# Shaping a minibinder against the copper chaperone PCu(A)C

The starting design is a 91-residue minibinder that lays its strands against PCu(A)C, a copper chaperone from Solimonas. The structures are computer models, and every effect on binding is inferred from them rather than measured.

Target sequence: MKIAGHPILSAAALLLASSAAVAAQPASPVVENAWIRMLPGDLPAAGYFDLRNRSDASRKLVSADSPAFMMTMLHQSSEQNGQSQMQHVDDVALPAHGVVHFAPGSYHLMLMQAKNPLTVGEHIPVSLQFSDGSSVKVEFVVRPAGASGP

Starting design: DDDDLYRYRLIYEDEDGEEHEIELIADDDEEEIRFELLEEPKDDTIFAFVATDIDDPDNIGIAILKWDADKGRFILLDEIFGFNPNIEFED

Folding the sequences together gives this model.
Amino acid sequence: MKIAGHPILSAAALLLASSAAVAAQPASPVVENAWIRMLPGDLPAAGYFDLRNRSDASRKLVSADSPAFMMTMLHQSSEQNGQSQMQHVDDVALPAHGVVHFAPGSYHLMLMQAKNPLTVGEHIPVSLQFSDGSSVKVEFVVRPAGASGP
Amino acid sequence: DDDDLYRYRLIYEDEDGEEHEIELIADDDEEEIRFELLEEPKDDTIFAFVATDIDDPDNIGIAILKWDADKGRFILLDEIFGFNPNIEFED
């Protein structure tokens, strides 16, 4: 009798426990292509990014904040009576392995009352909070009003 | 009516970094807003068309426009609205 030490049924049980432990640790969301459109005057800035859920678990983006702004809000494009509307939303659903775009015609991050004047090329920290209590900190690059990306 | 009372502005930054703001007047039926610039903008100049609720200044809508000199018209880049965004743009 050898390595078979068939109390290895206990080792099979350990394998099952190991598999369960791995399944309980979801991957963090990934943010890509994050940038801020700077607008003239005291107008709000707009934040854009792609949000990827690399987990088997669905989640929700529930808030965003930045030390550079007095207030941030999540907005979604919608149609009402054949007209486009943009409205505040409390959360943004992020399906398992899904991607959500913060882009023209979709979701927007509204960045209100900058504490200091923005400068093109500046990197602004933004924290995204999720329904599972996790967060992601992302550097957004400030771009001119006419930009189409980072 | 009070729900449709908005202040309309066109805001842009010139090549020297100076901001310009033009108050706009809707036509009598408020179905479209027309304006004329004293001189043609430089190609690719970015304009913010801003509509602000007269009774609630925090209720603001913004359309981001680019001047296309070849076509002689504005191109809509994005809309950021806190109100009904049914605003048409024409030459």
């Amino acid at each position: 009798m050898k390595i078979a030490g068939h109390p290895i049924l206990s080792a099979a049980a350990l394998l099952l426990a190991s598999s369960a432990a791995v399944a309980a640790q979801p991957a963090s969301p990934v943010v890509e292509n994050a940038w801020i459109r700077m607008l003239p005057g005291d107008l709000p800035a707009a934040g854009y990014f792609d949000l990827r859920n690399r987990s088997d678990a669905s989640r929700k983006l529930v808030s965003a904040d930045s030390p550079a702004f007095m207030m941030t809000m999540l907005h979604q494009s919608s149609e009402q009576n054949g007209q486009s509307q943009m409205q505040h939303v409390d959360d943004v659903a992020l399906p398992a392995h899904g991607v959500v775009h913060f882009a023209p015609g979709s979701y927007h991050l509204m960045l209100m009352q900058a504490k200091n004047p923005l400068t093109v090329g500046e990197h602004i920290p933004v924290s995204l909070q999720f329904s599972d209590g996790s967060s992601v900190k992302v550097e957004f690059v400030v771009r001119p009003a006419g930009a189409s990306g980072p | 009516d009070d729900d449709d009372l908005y202040r309309y502005r066109l805001i842009y930054e010139d090549e020297d970094g100076e901001e310009h703001e033009i108050e706009l007047i809707a036509d009598d039926d408020e179905e479209e807003i027309r304006f004329e610039l004293l001189e043609e903008p430089k190609d690719d100049t970015i304009f913010a068309f801003v509509a602000t609720d007269i009774d609630d200044p925090d209720n603001i809508g913004i359309a981001i426009l680019k001047w296309d000199a070849d076509k002689g018209r504005f191109i809509l880049l994005d809309e950021i609205f806190g109100f009904n965004p049914n605003i048409e743009f024409e030459d």

The binder's Ile11, Ala48, Val50, Ile62 and Ile64 cover the target's Arg37 and its loop from Leu39 to Pro44. Binder Asp78, Ile80 and Phe81 meet target strands at Tyr48, His108, Met110 and Met86. Each mutant is made from the best design so far, called the template.

## P85Y/N86S

Neither Pro85 nor Asn86 of the binder holds steady contact with the target. For predicted binding, is P85Y/N86S an upgrade or a downgrade?

Neither; a sideways move. Tyr85 only grazes target Ser84, and Ser86 target Gln83, so both probably lie too far out to matter.

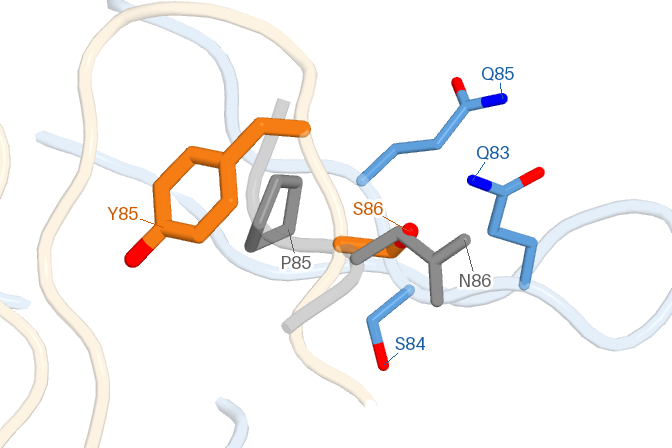
P85Y/N86S with target Gln83, Ser84 and Gln85, showing old side chains in gray, new ones in orange and target residues in blue. Throughout, dashed lines are the polar contacts of just the one model drawn; the text counts only contacts that most of the models share.

## L77F/F81L

Binder Leu77 rests on target Gly146, and Phe81 on target Met86. Is L77F/F81L predicted to enhance affinity, reduce it or leave it alone?

To reduce it. The pose shifts, with Phe77 against target Pro104 and Leu81 against target Pro44, Met86 and Met110. Binder Asp78 loses its hydrogen bond to target His108, which may cost more than the new packing returns.

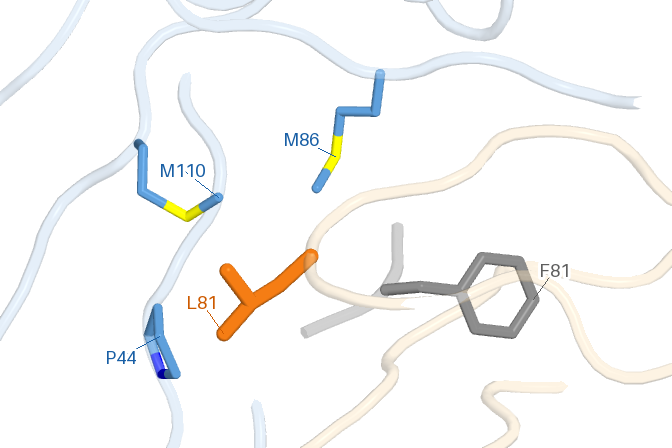
F81L with target Pro44, Met86 and Met110, the old binder laid onto the new pose.

## L77N/F83M

Binder Leu77 lies against target Gly146, while Phe83 skims target Gln85. If only mutants with better predicted binding are worth making, does L77N/F83M qualify?

It doesn't; predicted binding goes down. Asn77 finds no steady partner, and Met83 only brushes target Met86. Binder Asp78 trades its hydrogen bonds to target Tyr48 and His108 for a salt bridge with target Arg37. A polar residue at 77 may anchor this strand less well.

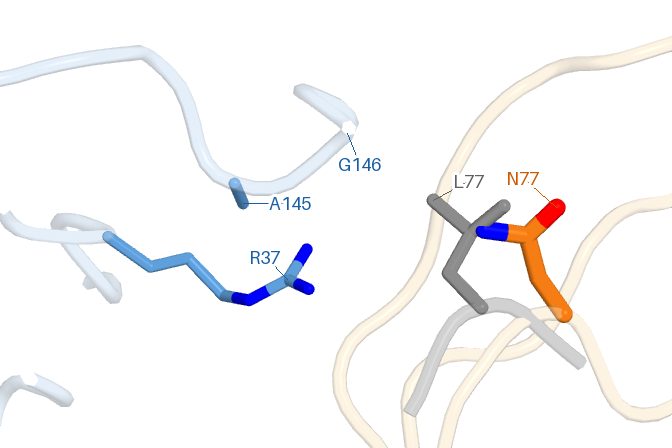
L77N with target Arg37, Ala145 and Gly146.

## E19Q/D78A

Binder Glu19 touches target Pro40 and hydrogen-bonds to the backbone of target Gly41. Binder Asp78 hydrogen-bonds to target Tyr48 and His108 and sits against target Pro104. How does E19Q/D78A stack up against the template on predicted binding?

Behind it. Gln19 keeps the backbone bond, but Ala78 merely grazes target Arg37, and the pose shifts. The missing carboxylate is the likelier cause, since alanine's side chain cannot form hydrogen bonds.

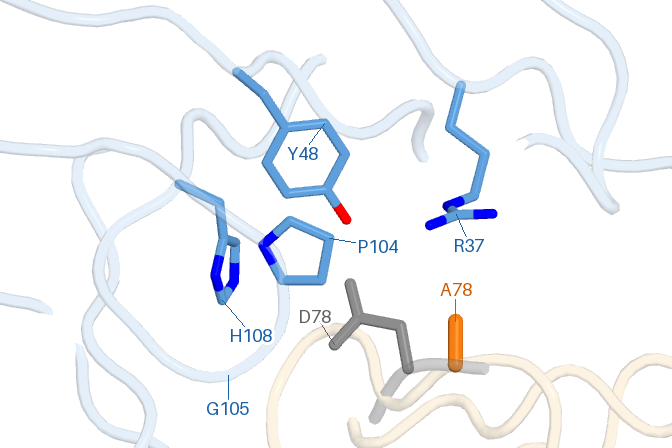
D78A with target Arg37, Tyr48, Pro104 and His108.

## F81R/N86K

Binder Phe81 leans on target Met86, and Asn86 has no steady partner. Is F81R/N86K a predicted upgrade or downgrade?

Neither. Arg81 lies against target His75 and Met86, while Lys86 stays free. Position 81 does not seem to need an aromatic ring.

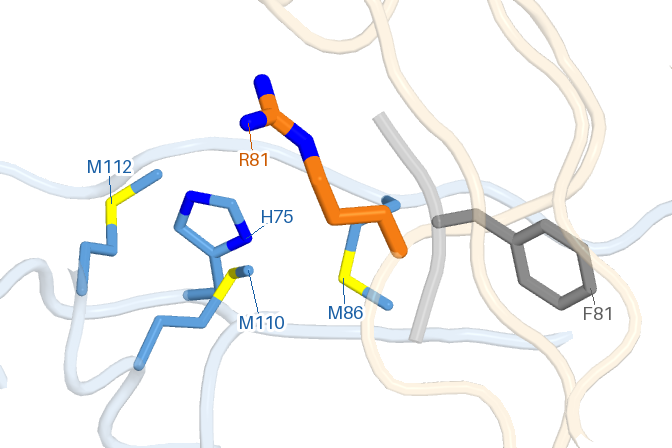
F81R with target His75, Met86, Met110 and Met112.

## I11M/F83L

Binder Ile11 meets target Pro40, and Phe83 just reaches target Gln85. Is I11M/F83L expected to be affinity-enhancing, affinity-reducing or affinity-neutral?

Affinity-neutral, as modelled. Met11 keeps target Pro40 and adds Leu43, while Leu83 makes no steady contact. These hydrophobic exchanges probably leave the patch covered about as well as before.

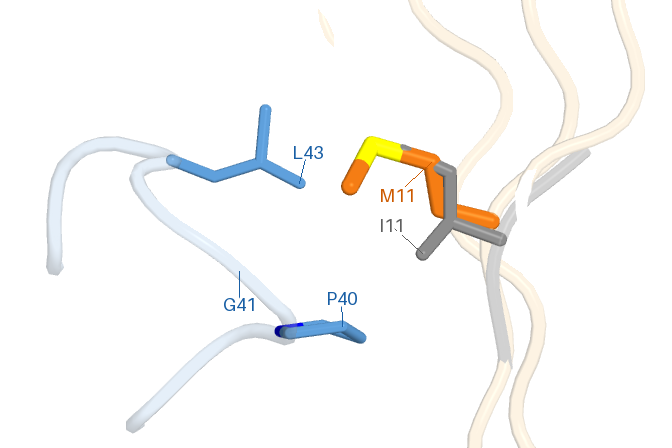
I11M with target Pro40, Gly41 and Leu43.

## A48I/D58M

Binder Ala48 sits on a strand against target Pro40, and Asp58 in a loop with no steady target contact. Does A48I/D58M make the cut for better predicted binding?

It does, and it becomes the template. Ile48 offers target Pro40 a larger nonpolar side chain, and Met58 reaches target Met112. The backbone of binder Phe81 also gains a hydrogen bond to target His75, while binder Glu19 loses its bond to target Gly41. More buried hydrophobic surface is a plausible reason, though the credit cannot be divided between the replacements.

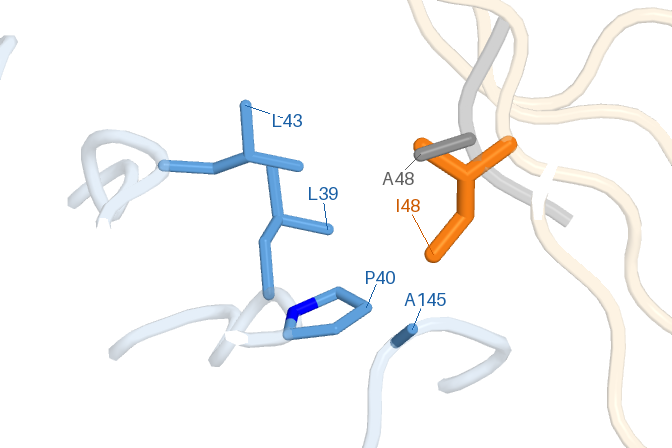
A48I with target Leu39, Pro40, Leu43 and Ala145.

## L77I/F81G

Binder Leu77 touches target Gly146. Binder Phe81 rests on target Met86, with its backbone bonded to target His75. Where does L77I/F81G stand against the template on predicted binding?

Ahead of it, so both replacements are carried forward. Ile77 and Gly81 touch the target only lightly, but their neighbours gain: binder Glu79 meets target Met86, Ile80 meets target His108, and Met58 meets target Met71. Removing the ring may let this stretch settle closer, or the branched isoleucine may suit the strand.

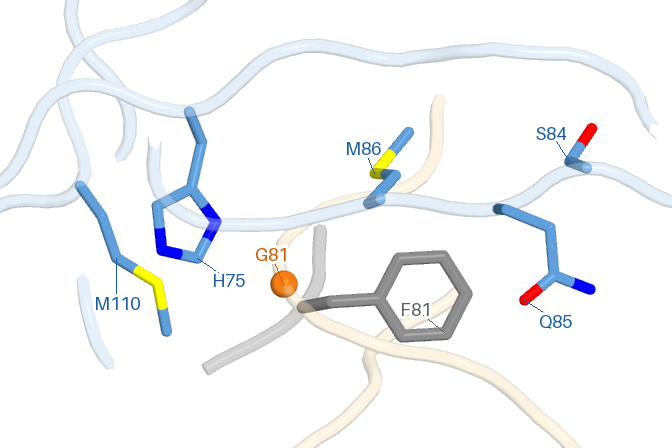
F81G with target His75, Gln85, Met86 and Met110.

## I62V/G82K

Binder Ile62 fits against target Leu39, Leu43 and Pro44, while Gly82 skims target Met86. Would I62V/G82K raise or lower predicted binding?

Neither; it moves sideways. The shorter Val62 retains only target Leu39, and Lys82 brushes target His75 and Met86. Binder Asn84 gains a hydrogen bond to the backbone of target Ser84, so small gains and losses may cancel.

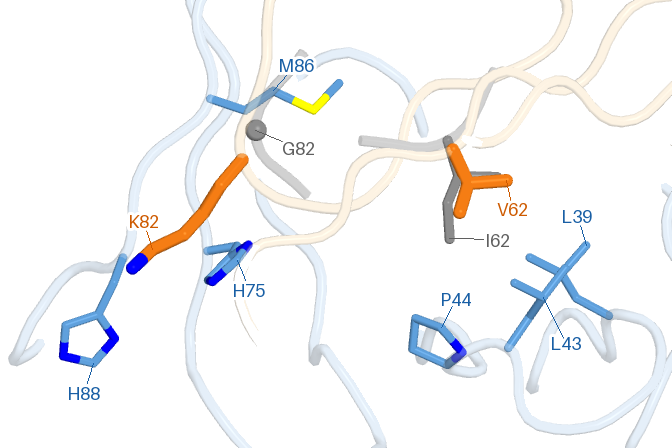
I62V/G82K with target Leu39, Leu43, Pro44, His75 and Met86.

## I64T/F83S

Binder Ile64 lies on target Arg37 and Leu39, and Phe83 now grazes target Ser84. How should the predicted effect of I64T/F83S on affinity be classed?

As neutral. Thr64 touches target Arg37, Leu39 and Ala145 only lightly, and Ser83 has no steady contact. Threonine keeps isoleucine's branched shape, which may be enough here.

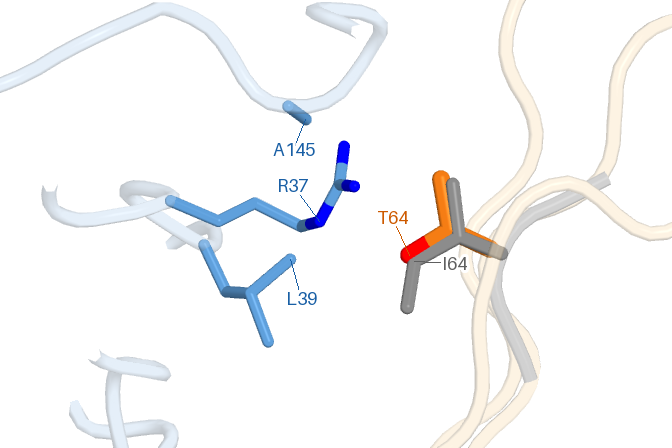
I64T with target Arg37, Leu39 and Ala145.

## I46E/V50I

On one binder strand, Ile46 meets target Gly146 and Val50 meets target Leu43. With a budget only for predicted improvements, does I46E/V50I qualify?

It doesn't; predicted binding falls. Ile50 still rests on target Leu43, but Glu46 scarcely reaches target Ala145 and Gly146. These small, uncharged residues offer a carboxylate little, making Glu46 the more probable cause.

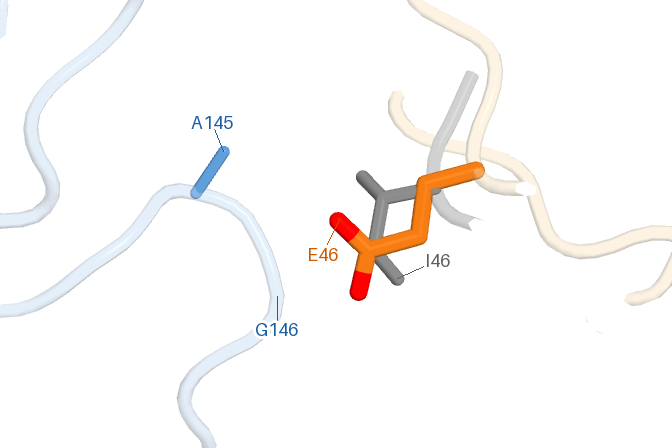
I46E with target Ala145 and Gly146.

## E79R/I80R

Binder Glu79 hydrogen-bonds to target Ser84 and lies against target Met86. Binder Ile80 sits on target Ala46 and His108. How does E79R/I80R compare with the template on predicted binding?

It falls behind, and the pose shifts. Arg79 forms a salt bridge with the target's own Glu79. Arg80 keeps the old packing partners and bonds to the backbone of target Pro44, but brings its positive charge close to target Arg37. That repulsion may outweigh the new polar contacts.

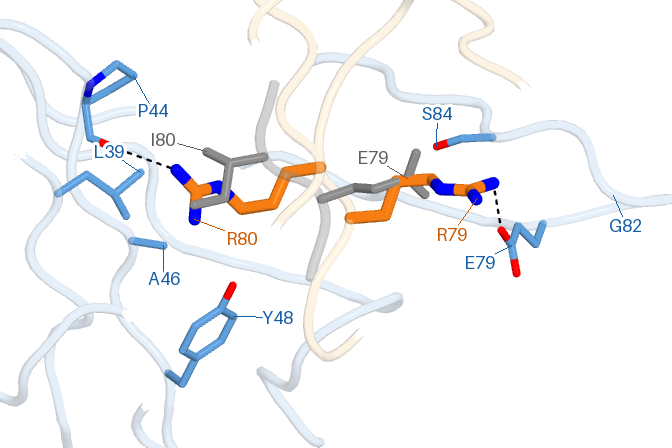
E79R/I80R with target Pro44, Ala46, Tyr48, Glu79 and Ser84.

## E19D/I60L

Binder Glu19 now only brushes target Pro40, while Ile60 rests on target Pro44. Is E19D/I60L an upgrade or a downgrade in predicted binding?

Neither. Asp19 loses touch with the target, and Leu60 takes over the contact with target Pro44. Both replacements preserve the side chain's chemistry, which probably explains the small effect.

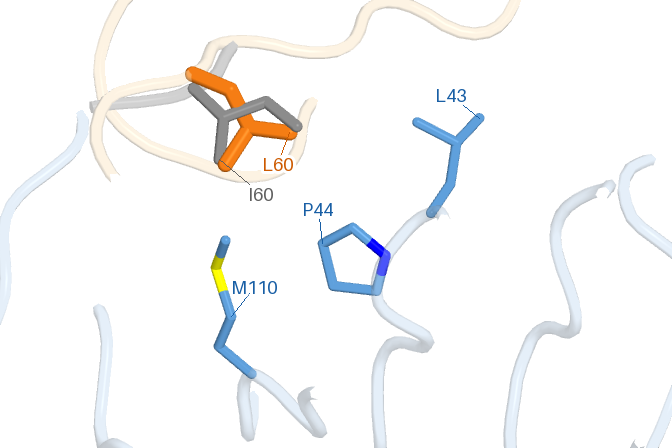
I60L with target Leu43, Pro44 and Met110.

## I62L/N84S

Binder Ile62 spans target Leu39, Leu43 and Pro44, and Asn84 skims target Gln83. Is I62L/N84S computed to enhance, reduce or preserve affinity?

To preserve it. Leu62 keeps target Leu43 and Pro44, and binder Ser84 settles against the target's Ser84. As with valine, an aliphatic side chain covering part of this patch appears sufficient.

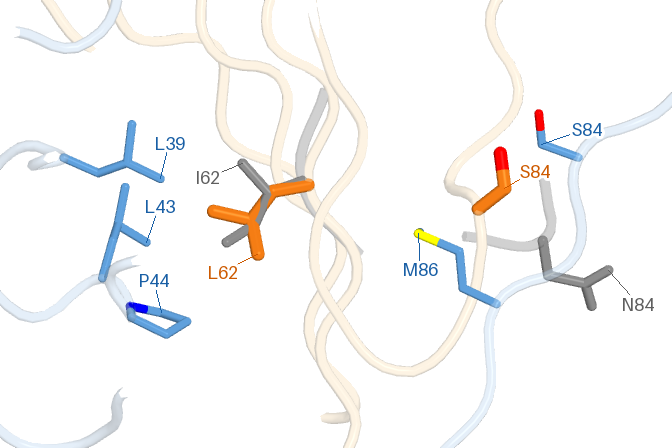
I62L/N84S with target Leu39, Leu43, Pro44 and Ser84.

## I62K/I80M

Binder Ile62 contacts target Leu39, Leu43 and Pro44, and Ile80 contacts target Ala46 and His108. Does I62K/I80M earn a place among mutants with better predicted binding?

No; predicted binding drops sharply. Lys62 touches target Leu39 and bonds to the backbone of target Pro44, but gives up Leu43. Met80 retains only target His108, and binder Ile64 leaves target Leu39. Since valine and leucine are tolerated at 62, a charge in this greasy patch is a likely cause, though Met80 may contribute.

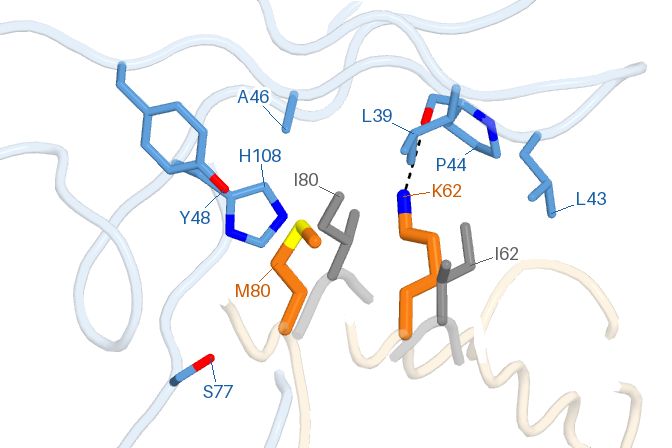
I62K/I80M with target Leu39, Leu43, Pro44, Ala46 and His108.

## I46K/I48T

Binder Ile46 lies against target Gly146, and Ile48 against target Pro40. How does I46K/I48T measure up to the template on predicted binding?

Far behind it. Lys46 still reaches target Gly146, but Thr48 only grazes target Pro40 and Leu43, and binder Ile80 loses target His108. Both replacements make a nonpolar face more polar. With the earlier glutamate mutant, this suggests that position 46 suits neither charge.

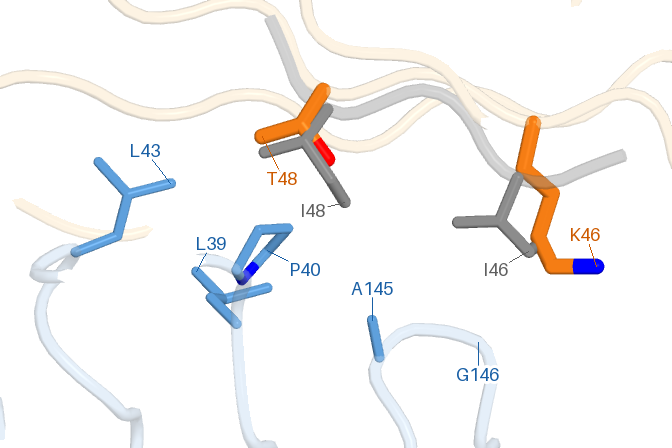
I46K/I48T with target Pro40, Leu43, Ala145 and Gly146.

## K66R/G82K

Binder Lys66 has no steady target contact, and Gly82 just touches target Met86. For predicted binding, is K66R/G82K an upgrade or a downgrade?

An upgrade, and both replacements are kept. Lys82 lies against target Met86, while Arg66 only brushes target Gly146. Binder Glu40 gains hydrogen bonds to the backbone of target Ala145 and Gly146, perhaps because Arg66 helps position it. G82K brings no net gain alongside I62V, so the benefit cannot be assigned to lysine alone.

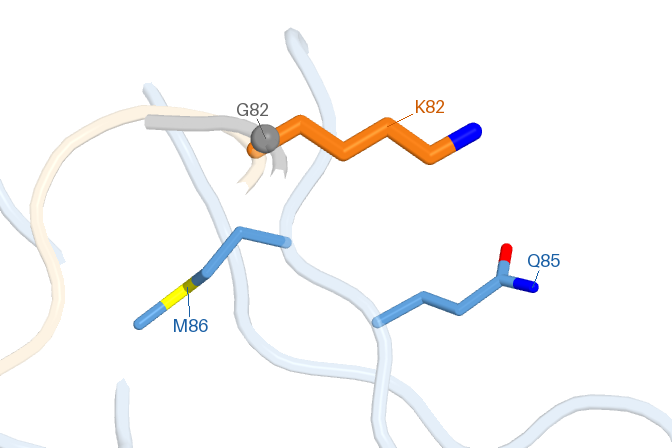
G82K with target Gln85 and Met86.

## What this target wants from a binder

The best design carries A48I/D58M/K66R/L77I/F81G/G82K. Its modelled interface is confident, and its predicted binding is far better than that of the starting design.

Final sequence: DDDDLYRYRLIYEDEDGEEHEIELIADDDEEEIRFELLEEPKDDTIFIFVATDIDDPMNIGIAILRWDADKGRFILIDEIGKFNPNIEFED

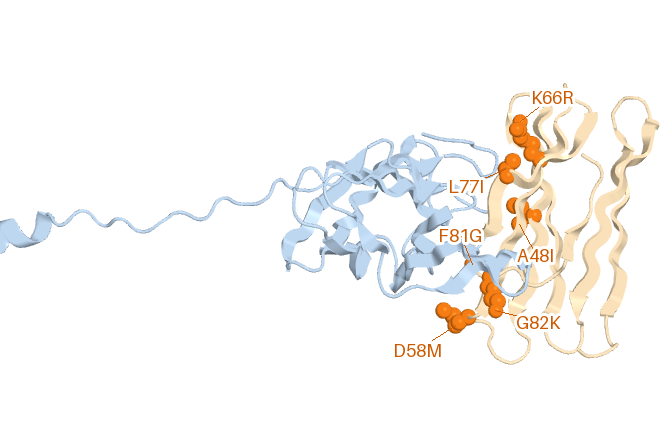
The whole final complex, with the target in pale blue, the binder in pale orange and side chains that differ from the start as orange spheres.

The predictions favor an aliphatic face over the target's Leu39, Pro40, Leu43 and Pro44, supplied by binder Ile48, Val50, Ile60, Ile62 and Ile64. Leucine is tolerated at 60, valine or leucine at 62, and threonine at 64. Binder Ile46 and Ile77 extend the nonpolar cover to target Gly146, and Met58 to target Met112.

They also favor keeping binder Asp78, which ends with a salt bridge to target Arg37 and a hydrogen bond to target Tyr48, and Ile80, which lies on target Ala46 and Met110. Binder Gly81 bonds through its backbone to target His108, Glu79 and Lys82 rest on target Met86, and Glu40 holds the backbone of target Ala145 and Gly146. Replacements at binder positions 83 to 86 show no clear benefit.

The predictions disfavor mutants with a charge at binder position 46 or 62, arginine at 80 near target Arg37, threonine at 48, alanine at 78, or phenylalanine or asparagine at 77. Every replacement is tested as half of a pair, so these preferences for single positions remain inferences.